# Reading a nanobody interface on a DUF1801 protein

The starting design is a 113-residue nanobody that lies across a largely helical surface of its target, a DUF1801 domain-containing protein from Pseudomonadota. Every structure and outcome here is a computer prediction, and none has been measured.

Target: MTAPGVDALLRSVADGKLRQDCYFLVKLMQNVVGEPARVCGDSVLGFGSRPGRAAGAEGDFRLGFAPRRNEITLYLGGGLEGLETIVARLGKYRAGKACLHLKGLDGINPTVLQQLLVEANARARAG

Starting binder: QVQLQESGGGLVQAGGSLRLSCAASGNTEFIYMMGWYRQAPGKEREFVAAIDLLGNTDYADSVKGRFTISRDNAKNTVYLQMNSLKPEDTAVYYCASNRGRYWGQGTQVTVSS

Predicted complex (target, then binder):
Amino acid sequence: MTAPGVDALLRSVADGKLRQDCYFLVKLMQNVVGEPARVCGDSVLGFGSRPGRAAGAEGDFRLGFAPRRNEITLYLGGGLEGLETIVARLGKYRAGKACLHLKGLDGINPTVLQQLLVEANARARAG
Amino acid sequence: QVQLQESGGGLVQAGGSLRLSCAASGNTEFIYMMGWYRQAPGKEREFVAAIDLLGNTDYADSVKGRFTISRDNAKNTVYLQMNSLKPEDTAVYYCASNRGRYWGQGTQVTVSS
Repeated sequence: MTAPGVDALLRSVADGKLRQDCYFLVKLMQNVVGEPARVCGDSVLGFGSRPGRAAGAEGDFRLGFAPRRNEITLYLGGGLEGLETIVARLGKYRAGKACLHLKGLDGINPTVLQQLLVEANARARAG
Repeated sequence: QVQLQESGGGLVQAGGSLRLSCAASGNTEFIYMMGWYRQAPGKEREFVAAIDLLGNTDYADSVKGRFTISRDNAKNTVYLQMNSLKPEDTAVYYCASNRGRYWGQGTQVTVSS
């Protein structure tokens, strides 16, 4: 599998509004984690590394997201346990088992999103 | 439910300066980026500048070095400082949030030679 660079993945997002949301999310996650994005697997932009995971392995990142056709899937490396109070204030989302699905950032409070990512990063780093 | 109100437009001679303001009200907690677009008569609306809540800025090539966008988070207001104005900067300037999810009514800027 030839992995495209981060820029190539972002440019492949056809919907311009969703693409701009993704560019902002890259900046936000890089700001929170203190590390640049990398492509994980086929379509996930990952940030940071987790204890006990091989470098570059799928799921080794602390925070990540995948742009989908009409949504963004957020991946929190430590899962959603313990984050319920923050997630409840996030805005419009659909929860999966260990991820959050957003219809772009229009219905999302970016300050709460930042709080969520800070806490999720800290929890993923500890464990 | 975001309202955007522009101010600061007007007539200025080439080489002069203007400062535009845009105040946001309503459901502003969902805004992660504010910016400016412009539309000259007979032309498509074009991007001018934007600033996100982290302070990152973006500018159209045609205004780089002449225009500066800034934000006052306490007032939910962004400013566009326009220096070294040229007649081709003449347009209606529109404030926009989140790259065009909400629009202001526009303010006319006219640069005379």

Numbering runs sequentially along each chain, without an antibody scheme. In CDR1, binder F30 rests on the target's G107–N109 loop, while Y32 hydrogen-bonds to target D21 and touches F24. In CDR2, binder D52, L53 and L54 surround that same F24, and N56 meets target K27. In CDR3, binder R99 and R101 reach target Q20 and D106, respectively.

## 1. M33Y, L53W and R101K

Q: Binder M33 has no steady contact, L53 touches target F24 and P110, and R101 pairs with target D106 near the like-charged K17. Do M33Y, L53W and R101K together help, hurt or leave binding unchanged?

A: They help predicted binding, and this variant becomes the running best. Y33 lies against target Q20 and takes over from binder Y32 in hydrogen-bonding to D21. W53 extends its reach to target T111 and Q114, while K101 only grazes D106. The larger rings may fill out the interface, but this variant cannot apportion credit.

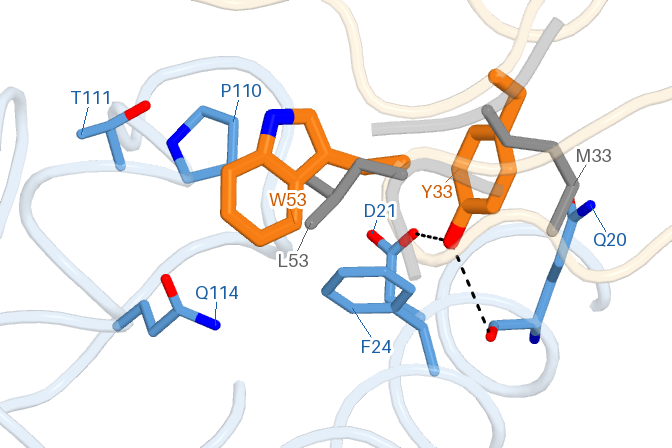
L53W and M33Y near target Q20, D21, F24 and P110, with old side chains gray, new ones orange and target residues blue. Only one of the repeated predictions is pictured each time, with dashes for its possible hydrogen bonds; some don't hold up in repeat predictions, and the text doesn't count them.

## 2. D52E

Q: Binder D52 touches target F24 and now forms a salt bridge with K27. Does D52E leave binding better or worse than in the running best?

A: Worse, by prediction. E52 keeps the salt bridge but leaves F24, and binder Y33 loses target Q20 and D21. The extra carbon probably disturbs the local fit despite preserving the charge.

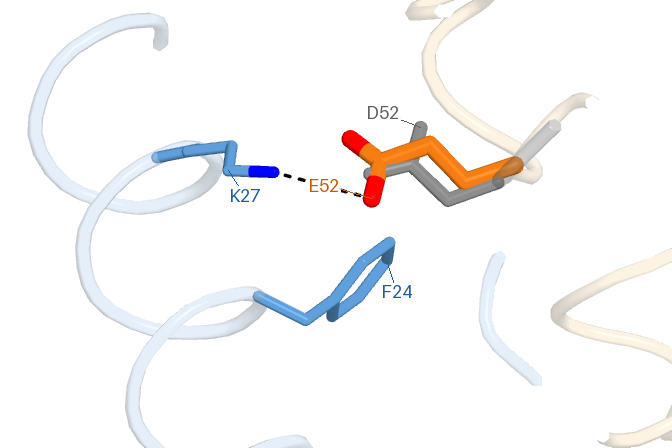
D52E beside target F24 and K27.

## 3. R99S

Q: Binder R99 touches target K17, hydrogen-bonds to Q20 and forms salt bridges with D21 and D106. What is the call on R99S: keep, cut or indifferent?

A: Cut; predicted binding falls sharply, and no reliable pose emerges. Serine presumably lacks the reach and charge to serve these partners.

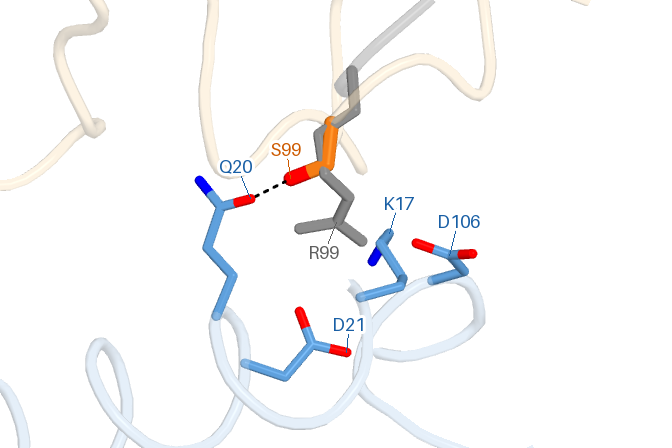
R99S with target K17, Q20, D21 and D106.

## 4. Y33M

Q: Binder Y33 lies against target Q20 and hydrogen-bonds to D21. Should Y33M be avoided?

A: Yes, modelled binding drops. M33 finds no lasting contact, although binder Y32 recovers its bond to target D21. This reversal isolates tyrosine 33 as a contributor in variant 1, probably through its ring and hydroxyl.

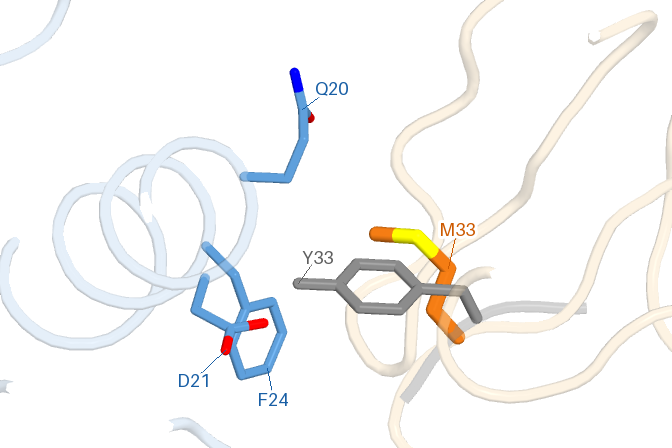
Y33M near target Q20, D21 and F24.

## 5. D52Y

Q: Binder D52 sits against target F24 and pairs with K27. In which direction, if any, does D52Y move binding?

A: Steeply downward in the prediction, with no dependable pose. A bulky ring may not fit beside F24, and the charge pair is also forfeited.

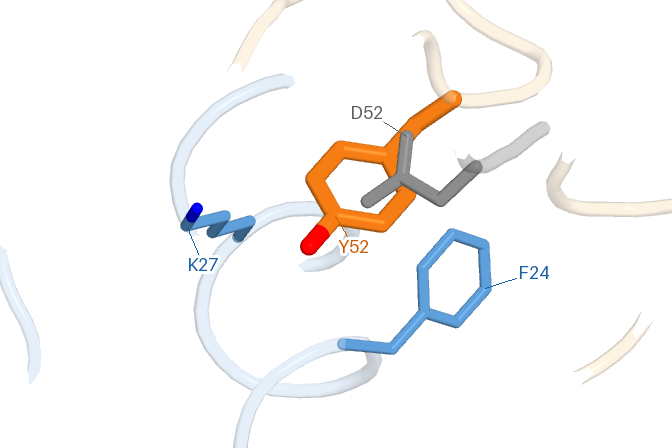
D52Y beside target F24 and K27.

## 6. Y32T

Q: Binder Y32 touches target F24, L105, I108 and P110, and hydrogen-bonds to the I108 backbone. Does Y32T help, hurt or make no difference?

A: It helps predicted binding and joins the running best. T32 touches only F24. Binder E29 now meets target N109 and R99 bonds to the target's K17 backbone, while the salt bridge from binder D52 disappears. The contacts alone do not explain the gain, though a smaller residue may let the loops settle better.

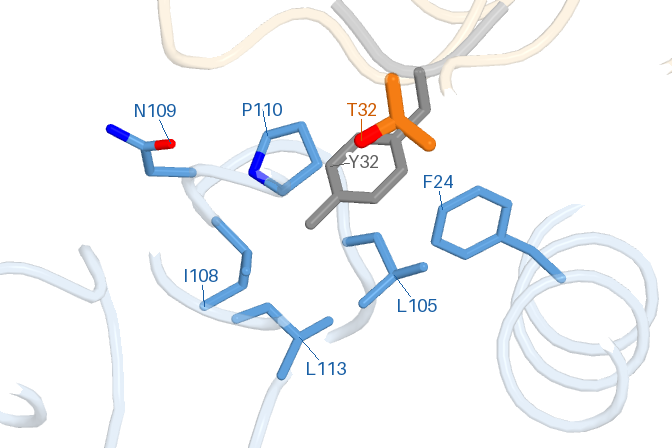
Y32T among target F24, L105, I108 and P110.

## 7. D52Y alongside T32

Q: With T32 in place, binder D52 touches only target F24. Is binding better or worse with D52Y now?

A: Far worse in the model, again without a trustworthy pose. There is no salt bridge to lose this time, so poor fit is the likelier explanation.

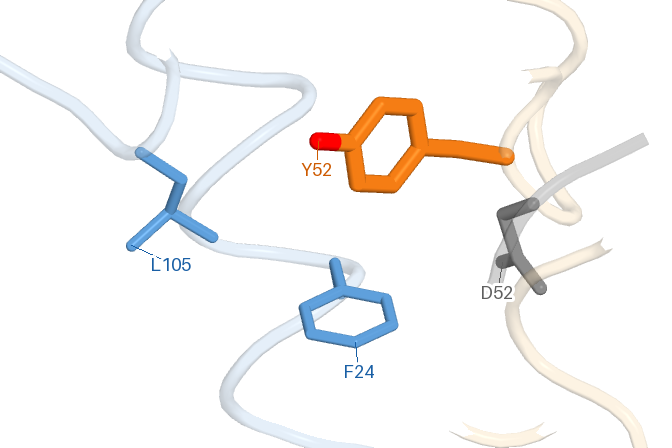
D52Y near target F24 and L105.

## 8. F30L, T32L and D52A

Q: Binder F30 covers target G107, I108 and N109, while T32 and D52 touch F24. Are F30L, T32L and D52A a set to keep, cut or shrug at?

A: Cut; expected binding is much weaker. L32 adds target L105 and P110, but L30 retains only N109, A52 scarcely reaches F24, and binder E29 loses its contact. Thinner coverage of the target loop may matter, but no single swap can be blamed.

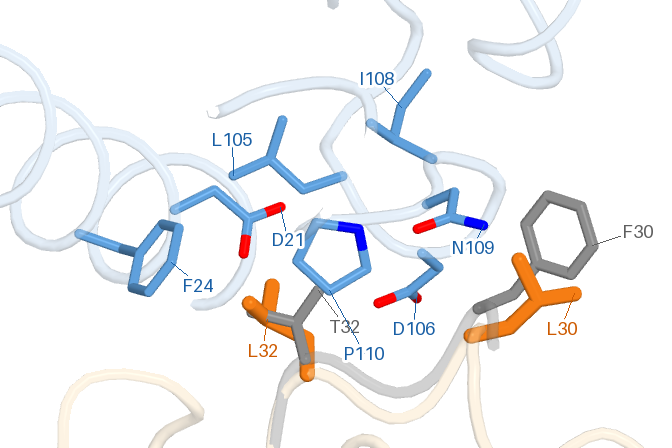
F30L and T32L near target F24, L105, N109 and P110.

## 9. D52G

Q: Binder D52 rests against target F24. Should D52G be avoided?

A: Yes, computed binding drops heavily and the pose becomes uncertain. Glycine removes the side chain and may loosen CDR2. Since larger residues also fare badly, aspartate's particular size and shape seem to matter.

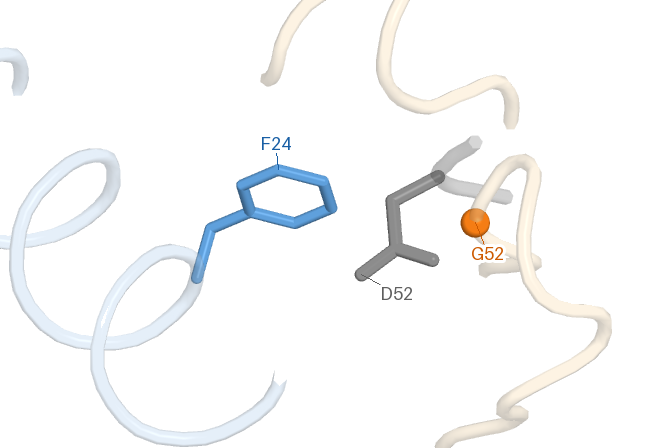
D52G beside target F24.

## 10. N56T

Q: Binder N56 leans on target K27. Which way, if any, does N56T shift binding?

A: Upward; predicted binding improves, and the swap enters the running best. T56 hydrogen-bonds to K27, probably because its hydroxyl is well placed to accept a bond from the lysine.

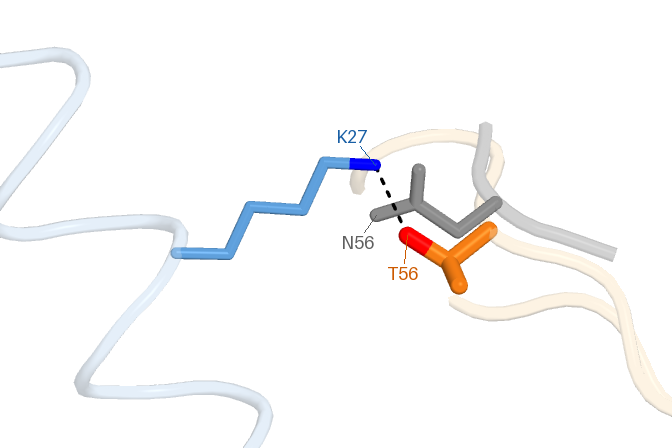
N56T beside target K27.

## 11. I31R

Q: Binder I31 only brushes target P110. Is I31R helpful, harmful or neutral?

A: Very harmful to modelled binding. The nanobody adopts a different pose, with R31 touching target G56 and making a backbone-to-backbone hydrogen bond with target D42. A long, charged side chain may be hard to accommodate in the original arrangement.

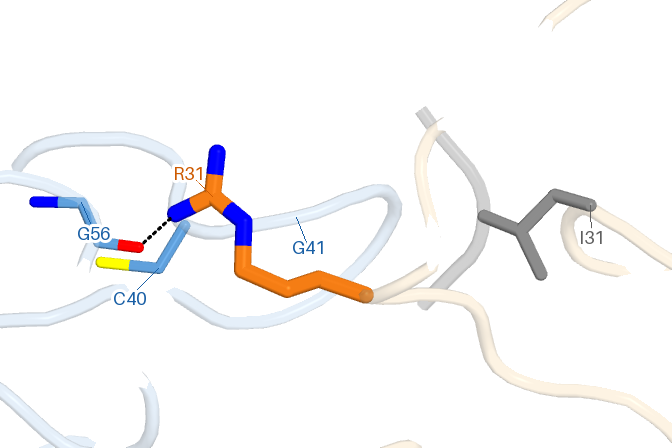
I31R with target C40, G41 and G56, the two designs superimposed.

## 12. R99K

Q: Binder R99 lies along target K17, hydrogen-bonds to its backbone and to Q20, and pairs with D21. Does R99K bind better or worse than the running best?

A: Much worse, as predicted, and no convincing pose appears. Charge alone seems insufficient: arginine's broad guanidinium group can bridge several partners in a way that lysine's amine probably cannot.

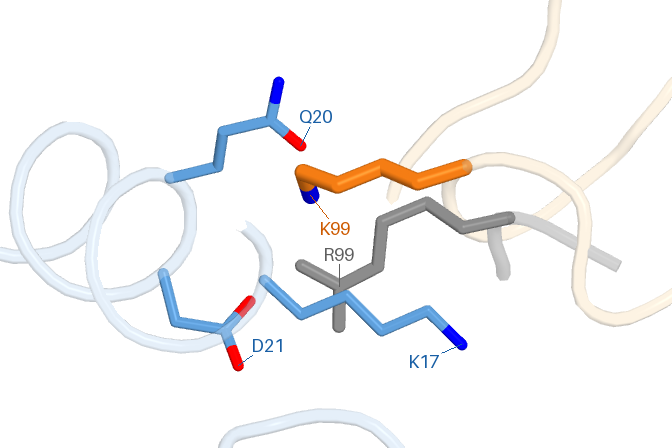
R99K with target K17, Q20 and D21.

## 13. T32Y, Y33M and W53L

Q: Binder T32 touches target F24, Y33 bonds to D21 and the Q20 backbone, and W53 spans F24, P110, T111 and Q114. What is the call on T32Y, Y33M and W53L: keep, cut or indifferent?

A: Cut; predicted binding worsens greatly. Y32 bonds to target D21, but M33 merely grazes K27, L53 gives up T111 and Q114, and binder T56 loses its hydrogen bond. This agrees with variants 4 and 6, though it leaves tryptophan's own contribution unresolved.

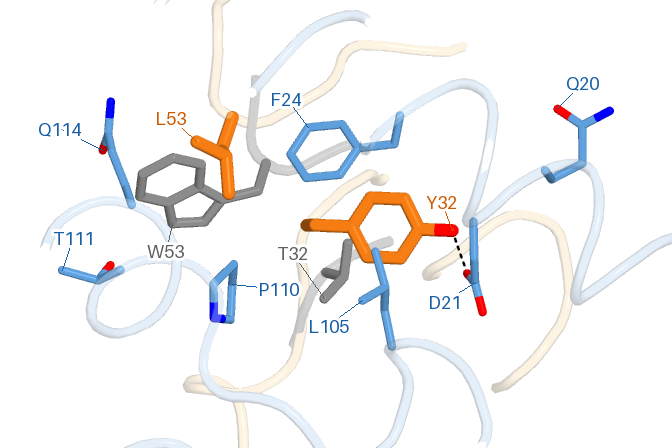
T32Y and W53L near target D21, F24, P110, T111 and Q114.

## 14. F30L, L54Y and R99L

Q: Binder F30 touches target I108 and N109, L54 meets F24, K27 and L28, and R99 engages K17, Q20 and D21. Should F30L, L54Y and R99L together be avoided?

A: Yes, expected binding falls a long way, with no credible pose. Given variants 3 and 12, losing arginine could be enough, so little can be concluded about the other swaps.

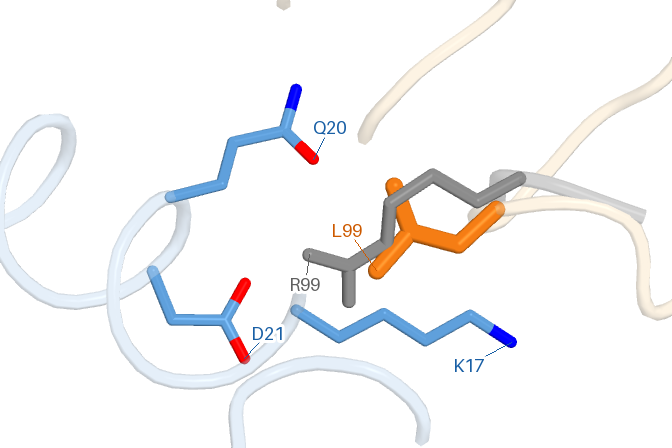
R99L with target K17, Q20 and D21, the two designs superimposed.

## 15. N98G

Q: Binder N98, in CDR3, makes only slight contact with target D106. In which direction, if any, does N98G take binding?

A: Sharply downward in the model, leaving the pose unresolved. So slight a contact does not explain this. Asparagine may instead shape the loop that presents R99.

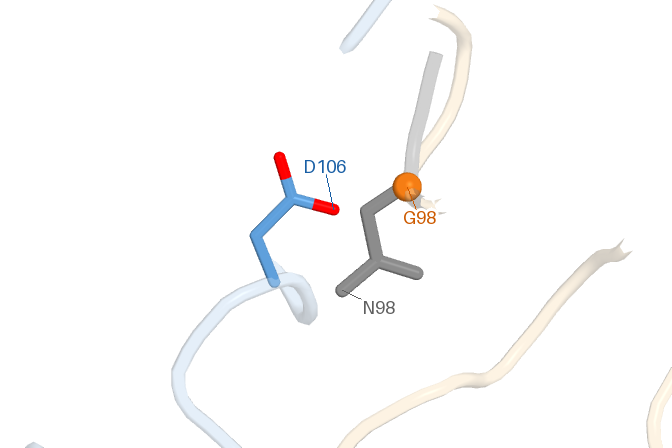
N98G near target D106.

## 16. Y33L

Q: Binder Y33 lies against target Q20 and hydrogen-bonds to its backbone and to D21. Does Y33L help, hurt or change nothing?

A: It hurts predicted binding badly, and no reliable pose is found. Like methionine, leucine lacks the ring and hydroxyl that appear to suit this polar patch.

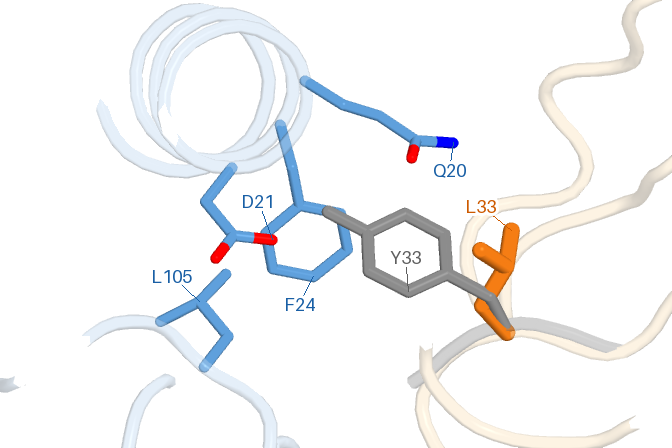
Y33L near target Q20, D21 and F24.

## 17. N98K

Q: Binder N98 just skims target D106. Does N98K leave binding better or worse?

A: Far worse by computation, with no dependable pose. Although lysine could in principle pair with D106, this result and variant 15 both suggest a structural role for asparagine.

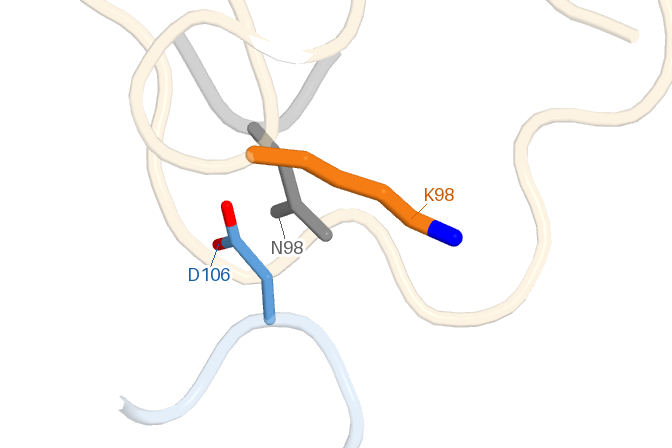
N98K near target D106.

## 18. T56Y

Q: Binder T56 hydrogen-bonds to target K27. What is the call on T56Y: keep, cut or indifferent?

A: Indifferent; predicted binding is about level, and the running best retains T56. Y56 lies against K27, and binder D52 regains its salt bridge to that lysine, which may offset the lost hydrogen bond.

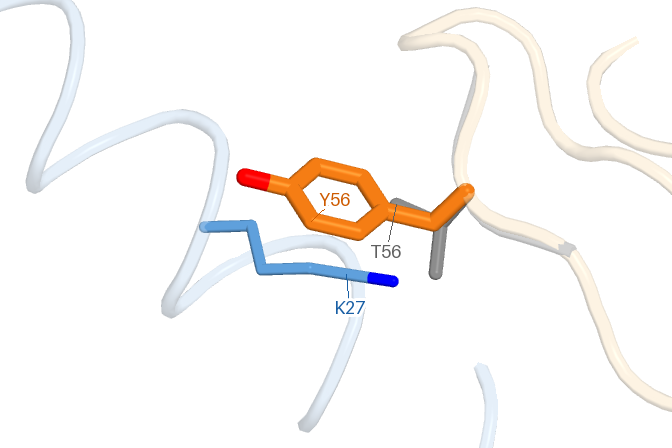
T56Y beside target K27.

## What this target wants

The overall best is variant 10, carrying Y32T, M33Y, L53W, N56T and R101K. Its interface is modelled with confidence, and its predicted binding is far better than that of the starting design.

Final binder: QVQLQESGGGLVQAGGSLRLSCAASGNTEFITYMGWYRQAPGKEREFVAAIDWLGTTDYADSVKGRFTISRDNAKNTVYLQMNSLKPEDTAVYYCASNRGKYWGQGTQVTVSS

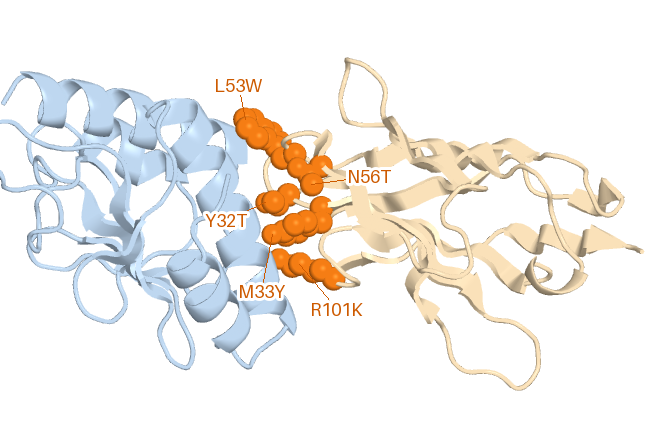
The final complex, with the target pale blue, the binder pale orange and side chains that differ from the start shown as orange spheres.

The predictions favor binder arginine 99 and tyrosine 33 for the polar patch of target K17, Q20 and D21. Around target F24, they favor a small threonine at binder position 32 and aspartate at 52. Binder W53 and L54 complete that hydrophobic cover, and F30 rests on target I108 and N109, although none of these three is tested alone. Facing target K27, either threonine or tyrosine suits binder position 56.

The predictions argue against replacing R99, even with lysine, against methionine or leucine at 33, and against lengthening or removing the side chain at 52. They also disfavor arginine at 31 and glycine or lysine at 98, two binder positions that seem sensitive despite hardly touching the target.